The target was a bacterial DUF433 domain-containing protein.

Target sequence: MTDQIRITLDPELLAGKPVVRGTRLSVEFIIGLMADGWSEADILRNYPALEHEDISACLVNWYGR

Starting binder sequence: SPELIPVEILLLMLEIMEKYPEKKEEVREIFRELLKFLEEHGHGHGYEEKKEIGEKFYNVVKEVDPEIAEEVKKLIEEFLENN

Computed backbone of the complex, before any changes:
């Protein structure tokens, strides 16, 4: 499956920023956590709605922007 | 896919941080270096920086998991060749 399924653009959420489907967590926010030193395990522990595939989708979306 | 090699390397770094907590801080810093590099550089640029990042990552993984280190080496070779 691709990042297109897990990342959505809803104009009513965060001014249309890419977000993880079903959440209010933007790709930008997730990448920022990793840039600040959070591991995937740290992220999943603190944001239980996220899955490993969501983290991967954020990286793919971020790199392809 | 060759254009996603940098993302594959980032994902492997996340896996190593989880599997080998004793190397988490070292890999985390290399991860941040790669993120910054990718943010600042386009395709086909920064060969020396890519090589240095790759060697650091390879050396860390080699200390704890020689089998995964060979996977890292192959990904780094592709990274250097195409990006």
């Amino acid at each position: 499956m691709t990042d297109q399924i897990r990342i959505t653009l809803d104009p009513e959420l965060l001014a249309g920023k890419p977000v993880v489907r079903g959440t209010r967590l933007s790709v930008e926010f997730i990448i920022g956590l990793m840039a600040d030193g959070w591991s995937e395990a740290d992220i999943l522990r603190n944001y239980p709605a996220l899955e490993h595939e969501d983290i991967s989708a954020c990286l793919v979306n971020w790199y392809g922007r | 896919s060759p254009e996603l090699i940098p993302v594959e390397i980032l994902l492997l770094m996340l896996e190593i941080m989880e599997k080998y907590p004793e190397k988490k801080e070292e890999v985390r810093e290399i991860f941040r270096e790669l993120l910054k590099f990718l943010e600042e550089h386009g395709h086909g640029h920064g060969y020396e920086e890519k090589k240095e990042i790759g060697e650091k990552f390879y050396n860390v993984v080699k200390e704890v998991d020689p089998e995964i280190a060979e996977e890292v080496k192959k990904l780094i070779e592709e990274f250097l060749e195409n990006n």

All structures and outcomes described here were predicted by a structural model and have not been verified by measurement.

## Mutant 1

Glu18 to Asp shortened a side chain in the binder's first helix that grazed target Ala41. Predicted affinity decreased relative to the starting design, which remained the reference. The mutant could not be placed reliably on the target, leaving the cause unclear.

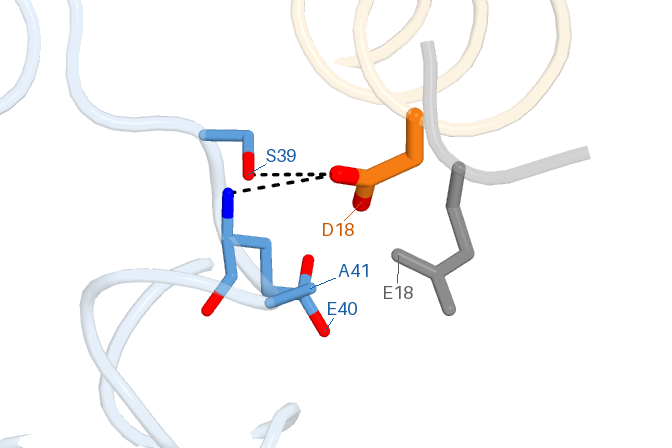
Glu18 to Asp, with the old side chain in gray, the new one in orange, and target Ser39, Glu40 and Ala41 in blue. Here and below, any dashes link polar atoms that lie close in one sampled model; a bond that most other predictions lack is treated as absent in the text.

## Mutant 2

Glu3 to Asp altered a binder loop residue in marginal contact with target Tyr63. The calculation disfavored it. No dependable binding arrangement emerged to explain why.

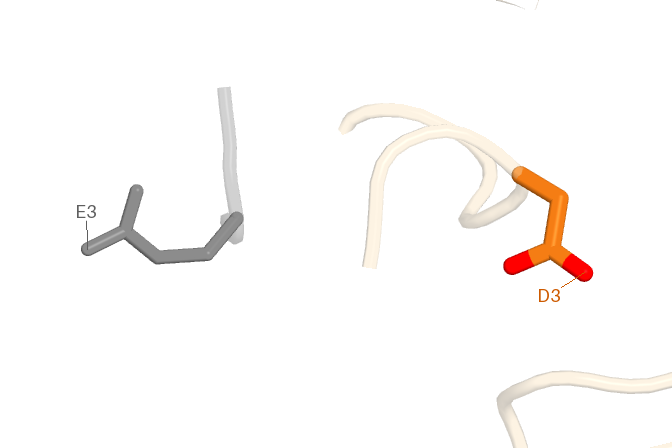
Glu3 to Asp, overlaid on the reference pose, with no target residue near enough to draw.

## Mutant 3

Leu14 to Lys replaced a first-helix side chain that rested against target Met34. The result was a large predicted loss. The binder's placement became uncertain, plausibly because a charged amine suited this nonpolar contact poorly.

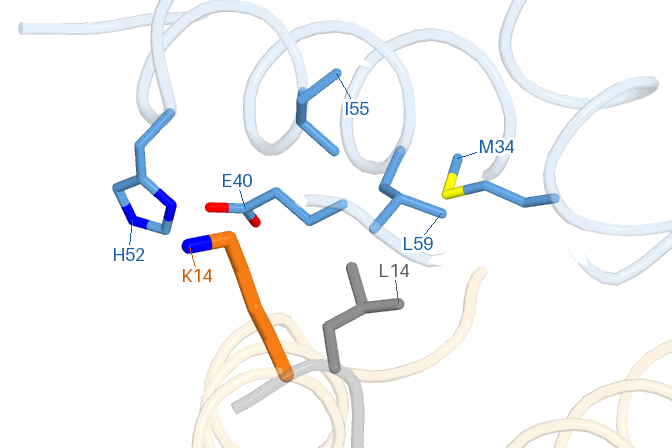
Leu14 to Lys, overlaid on the reference pose, with target Met34, Glu40, His52, Ile55 and Leu59.

## Mutant 4

In the binder's second helix, Leu35 to Ser changed a residue lying against target Ala35 and Trp62. The modelled interaction got much weaker. No clear binding mode was found; small, polar serine probably could not cover the surface that leucine had buried.

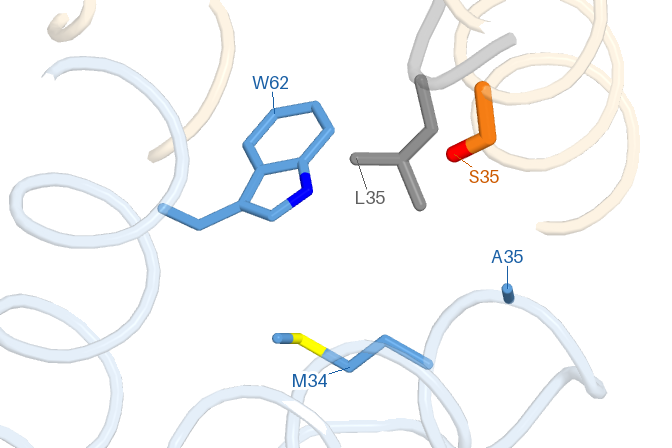
Leu35 to Ser, overlaid on the reference pose, with target Met34, Ala35 and Trp62.

## Mutant 5

Leu11 to Tyr introduced an aromatic ring where the first helix met target Ser56 and Leu59. Predicted affinity decreased sharply. The new contacts were uncertain, but tyrosine may have been too bulky for the space.

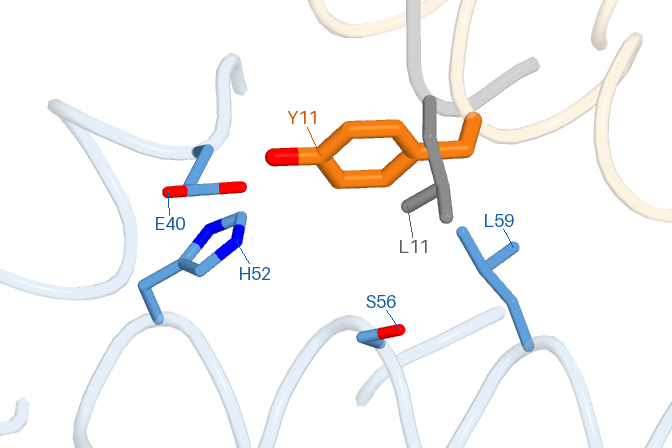
Leu11 to Tyr, with target Glu40, His52, Ser56 and Leu59.

## Mutant 6

Leu35 to Val put a different hydrophobic residue against target Ala35 and Trp62. It was predicted to be very harmful. As with serine, the complex was poorly defined, suggesting that this site needed leucine's reach and shape as well as its nonpolar character.

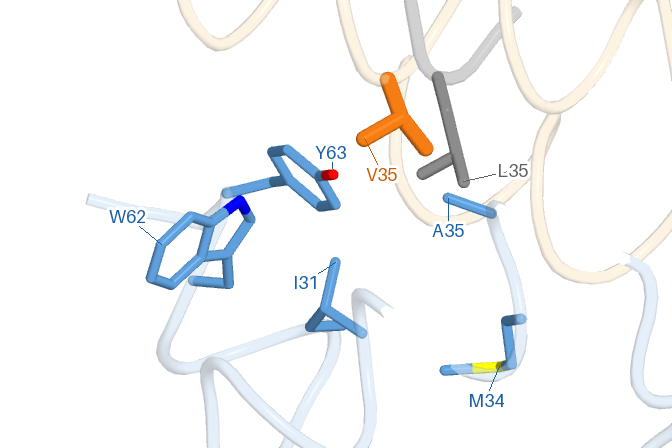
Leu35 to Val, with target Ile31, Met34, Ala35, Trp62 and Tyr63.

## Mutant 7

Leu14 to Tyr was paired with Arg32 to Tyr. Binder Leu14 had touched target Met34, while Arg32, in the second helix, had lain against target Ala35 and hydrogen-bonded to its backbone. The calculation strongly disfavored the pair. No trustworthy geometry emerged; crowding or a lost hydrogen bond could have contributed, but neither mutation was tested alone.

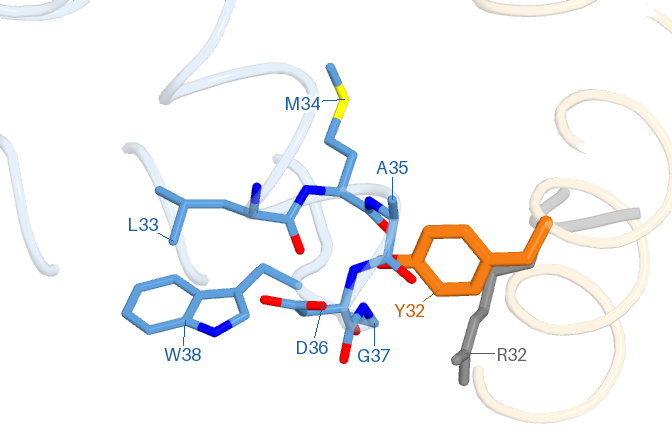
Arg32 to Tyr, overlaid on the reference pose, with target residues Leu33 through Trp38.

## Mutant 8

Phe31 to Gln exchanged a second-helix ring touching target Met34 for an amide. A large predicted loss followed, and the starting design was still the reference. The binder had no well-defined position, perhaps because glutamine could not reproduce the packing of an aromatic ring against methionine.

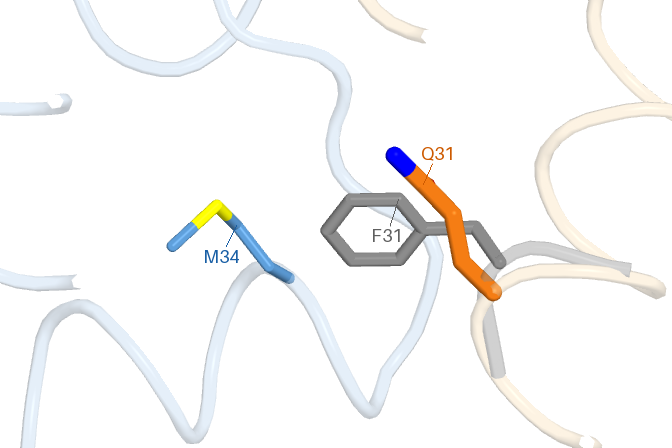
Phe31 to Gln, overlaid on the reference pose, with target Met34.

## Mutant 9

Leu10 to Met changed a first-helix residue that contacted target Leu59. Predicted affinity increased, and this mutant became the reference.

Met10 kept that contact and also reached target Trp62. Elsewhere, binder Met17, Arg28 and Phe31 gained contacts with target Gly37, Asp36 and Ala35, respectively. The longer, more flexible side chain may have let both helices settle against the target while keeping the site hydrophobic.

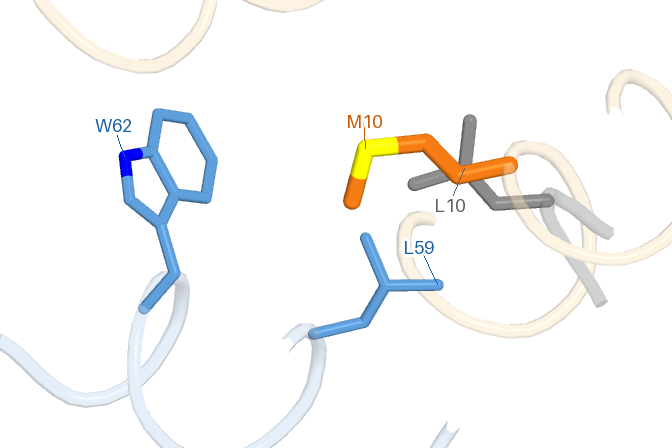
Leu10 to Met, with target Leu59 and Trp62.

## Mutant 10

Phe37 to His affected a second-helix residue with no persistent target contact. The modelled interaction got weaker, so the mutation was dropped.

His37 made no lasting contact either. Binder Met10 lost target Trp62, although Glu3 and Leu4 engaged target Tyr63 and Lys24 hydrogen-bonded to the backbone of target Gly37. These mixed changes gave no clear explanation, but the phenylalanine may have supported the binder's own fold.

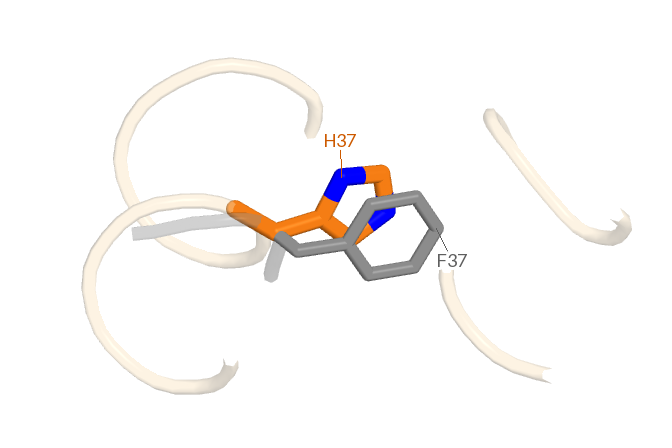
Phe37 to His, with no target residue near enough to draw.

## Mutant 11

Glu8 to Lys and Glu18 to Asp were combined in the first helix. In the reference, Glu8 had no stable target contact and Glu18 leaned on target Ser39. The pair gave a predicted gain and joined Met10 in the new reference.

Asp18 hydrogen-bonded to target Ser39 and the backbone of Ala41, and also packed against that alanine. Lys8 found no regular partner. Among other shifts, binder Met17 reached target Ser39 and binder His43 hydrogen-bonded to target Tyr63. A short carboxylate may have suited the start of the target helix around Ala41. However, Asp18 alone had been disfavored in the starting design, so any benefit could have depended on Lys8 or Met10.

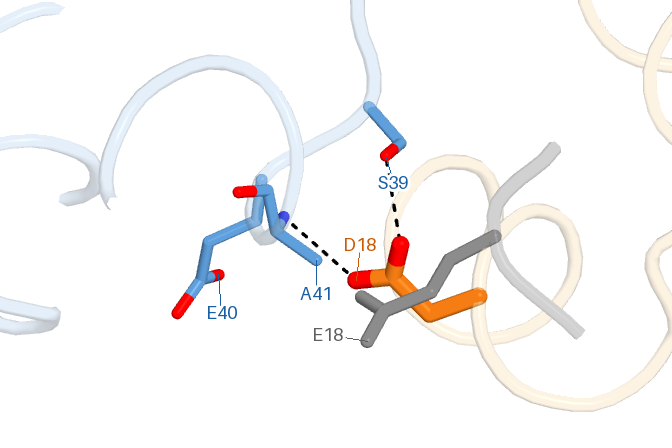
Glu18 to Asp, with target Ser39, Glu40 and Ala41.

## Mutant 12

Glu39 to Val replaced a second-helix residue lying against target Trp62. Predicted affinity fell steeply, and the reference was kept. Val39 still touched the tryptophan, while binder Met17 lost target Ser39. That hardly explained so large an effect; valine's low helix propensity may have contributed.

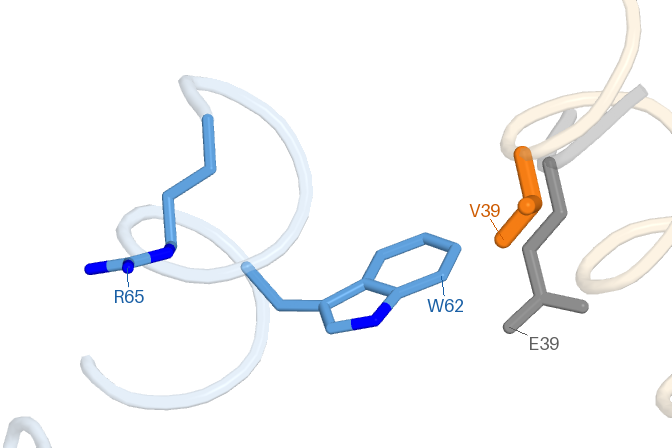
Glu39 to Val, with target Trp62 and Arg65.

## Mutant 13

Lys24 to Gln and Glu40 to His both lay in the binder's second helix. Lys24 had formed a salt bridge with target Asp42, whereas binder Glu40 had no consistent target contact. Together they were predicted to be very harmful.

Gln24 only brushed target Ser39. Binder Asp18 lost its hydrogen bond to target Ala41 and sat near the like-charged target Glu40, while binder Leu14 and Met17 lost packing contacts. Removing a positive charge beside this acidic patch was a plausible cause, though the two mutations were not separated.

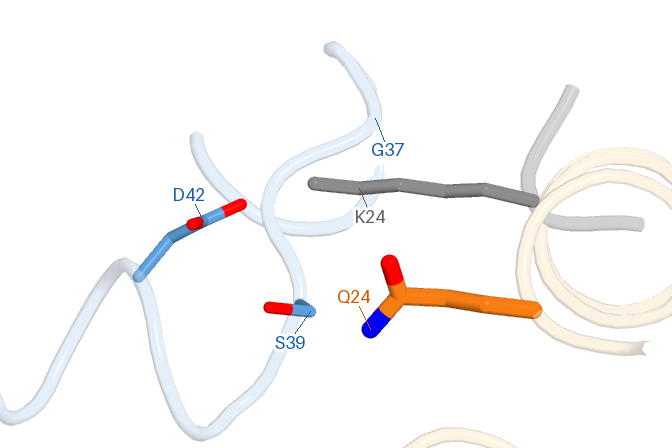
Lys24 to Gln, with target Gly37, Ser39 and Asp42.

## Mutant 14

Met17 to Ile placed a branched side chain where the first helix touched target Ser39. The calculation favored it, making this mutant the reference.

Ile17 contacted both Gly37 and Ser39 in the target loop, and binder Lys24 and Arg28 gained packing against target Gly37 and Ala35, respectively. Binder Asp18 gave up its hydrogen bonds and its contact with target Ala41, resting against Ser39 instead. A closer fit around the loop glycine may have outweighed those losses.

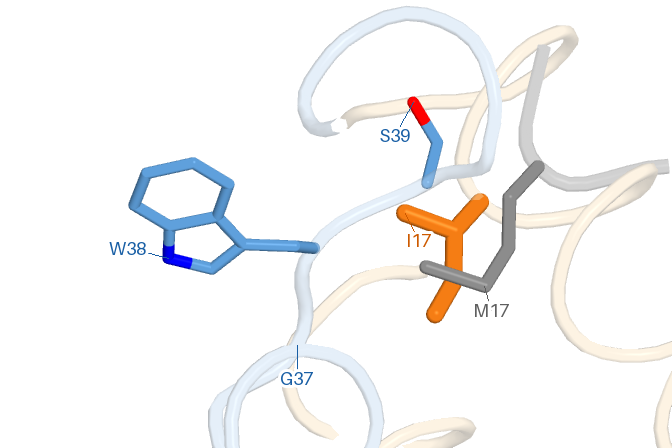
Met17 to Ile, with target Gly37, Trp38 and Ser39.

## Mutant 15

Glu3 to Asp was tried in the updated reference, where Glu3 again only skimmed target Tyr63. Predicted affinity was essentially unchanged, and the mutation was not kept. Asp3 made a backbone hydrogen bond to that tyrosine, which apparently added little.

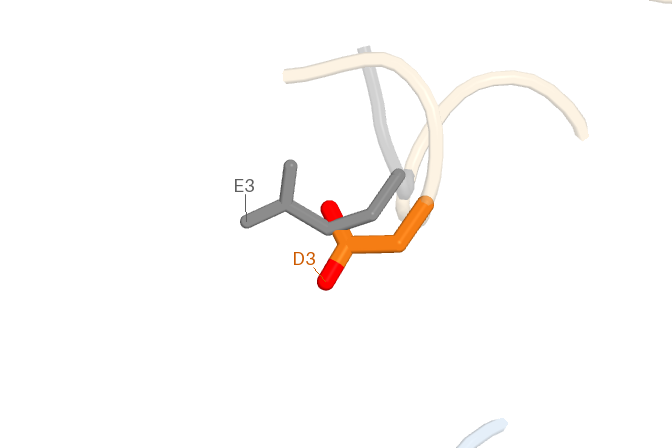
Glu3 to Asp, with no target residue within drawing range.

## Mutant 16

Met10 to Phe and Leu35 to Phe added a ring to each of the two helices. Met10 had contacted target Leu59, and Leu35 target Ile31 and Trp62. The modelled interaction became far weaker, and the reference stood.

Both phenylalanines kept those contacts, and Phe10 also reached Trp62. Binder His43 gained contacts with target Tyr63, but binder Leu11 lost target Ser56. Two rings around one tryptophan may have crowded the interface, although neither could be blamed individually.

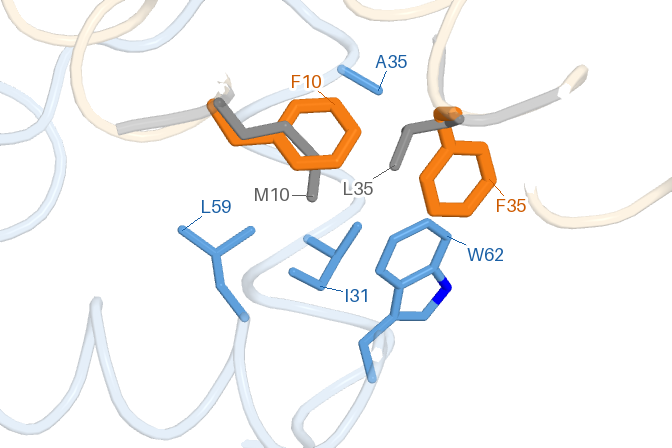
Leu35 to Phe and Met10 to Phe, with target Ile31, Ala35, Leu59 and Trp62.

## The resulting design

Mutant 14 was the best overall. It carried Glu8 to Lys, Leu10 to Met, Met17 to Ile and Glu18 to Asp, for a large predicted gain over the start and a confidently modelled interface.

Final binder sequence: SPELIPVKIMLLMLEIIDKYPEKKEEVREIFRELLKFLEEHGHGHGYEEKKEIGEKFYNVVKEVDPEIAEEVKKLIEEFLENN

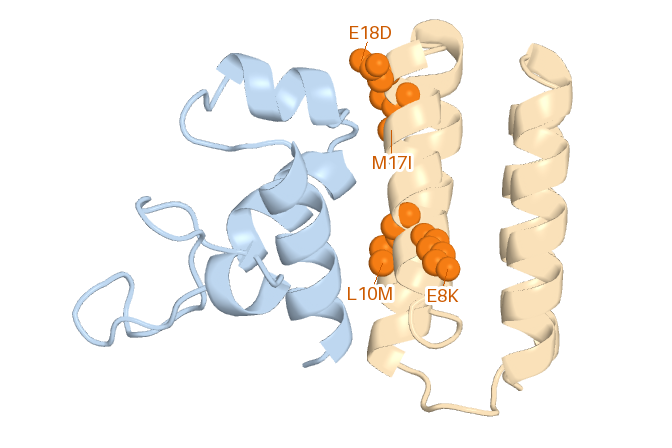
The final complex, with the target in pale blue, the binder in pale orange and side chains differing from the start as orange spheres.

The predictions favored a closely fitted hydrophobic face. Binder Val7, Met10 and Leu11 covered target Leu59; Leu14 and Phe31 met target Met34; and Leu35 lay against target Ile31 and Trp62. Binder Pro6, Leu38 and Glu39 extended this face around target Trp62 and Tyr63. Flexible methionine was preferred at binder position 10, and branched isoleucine at 17, beside the target loop.

At the polar edge, the favored design kept binder Lys24, Arg28 and Arg32 along target Ala35 to Gly37, with Arg32 supplying a hydrogen bond to the backbone and a salt bridge to Asp36. Binder Asp18 was favored only in the company of Lys8 and Met10.

The calculations argued against lysine at binder position 14, glutamine at 31, tyrosine at 11, smaller residues at 35, histidine at 37 and valine at 39. With less certainty, because the mutations came in pairs, they also disfavored adding rings at 10, 14, 32 or 35 and removing the positive charge at 24.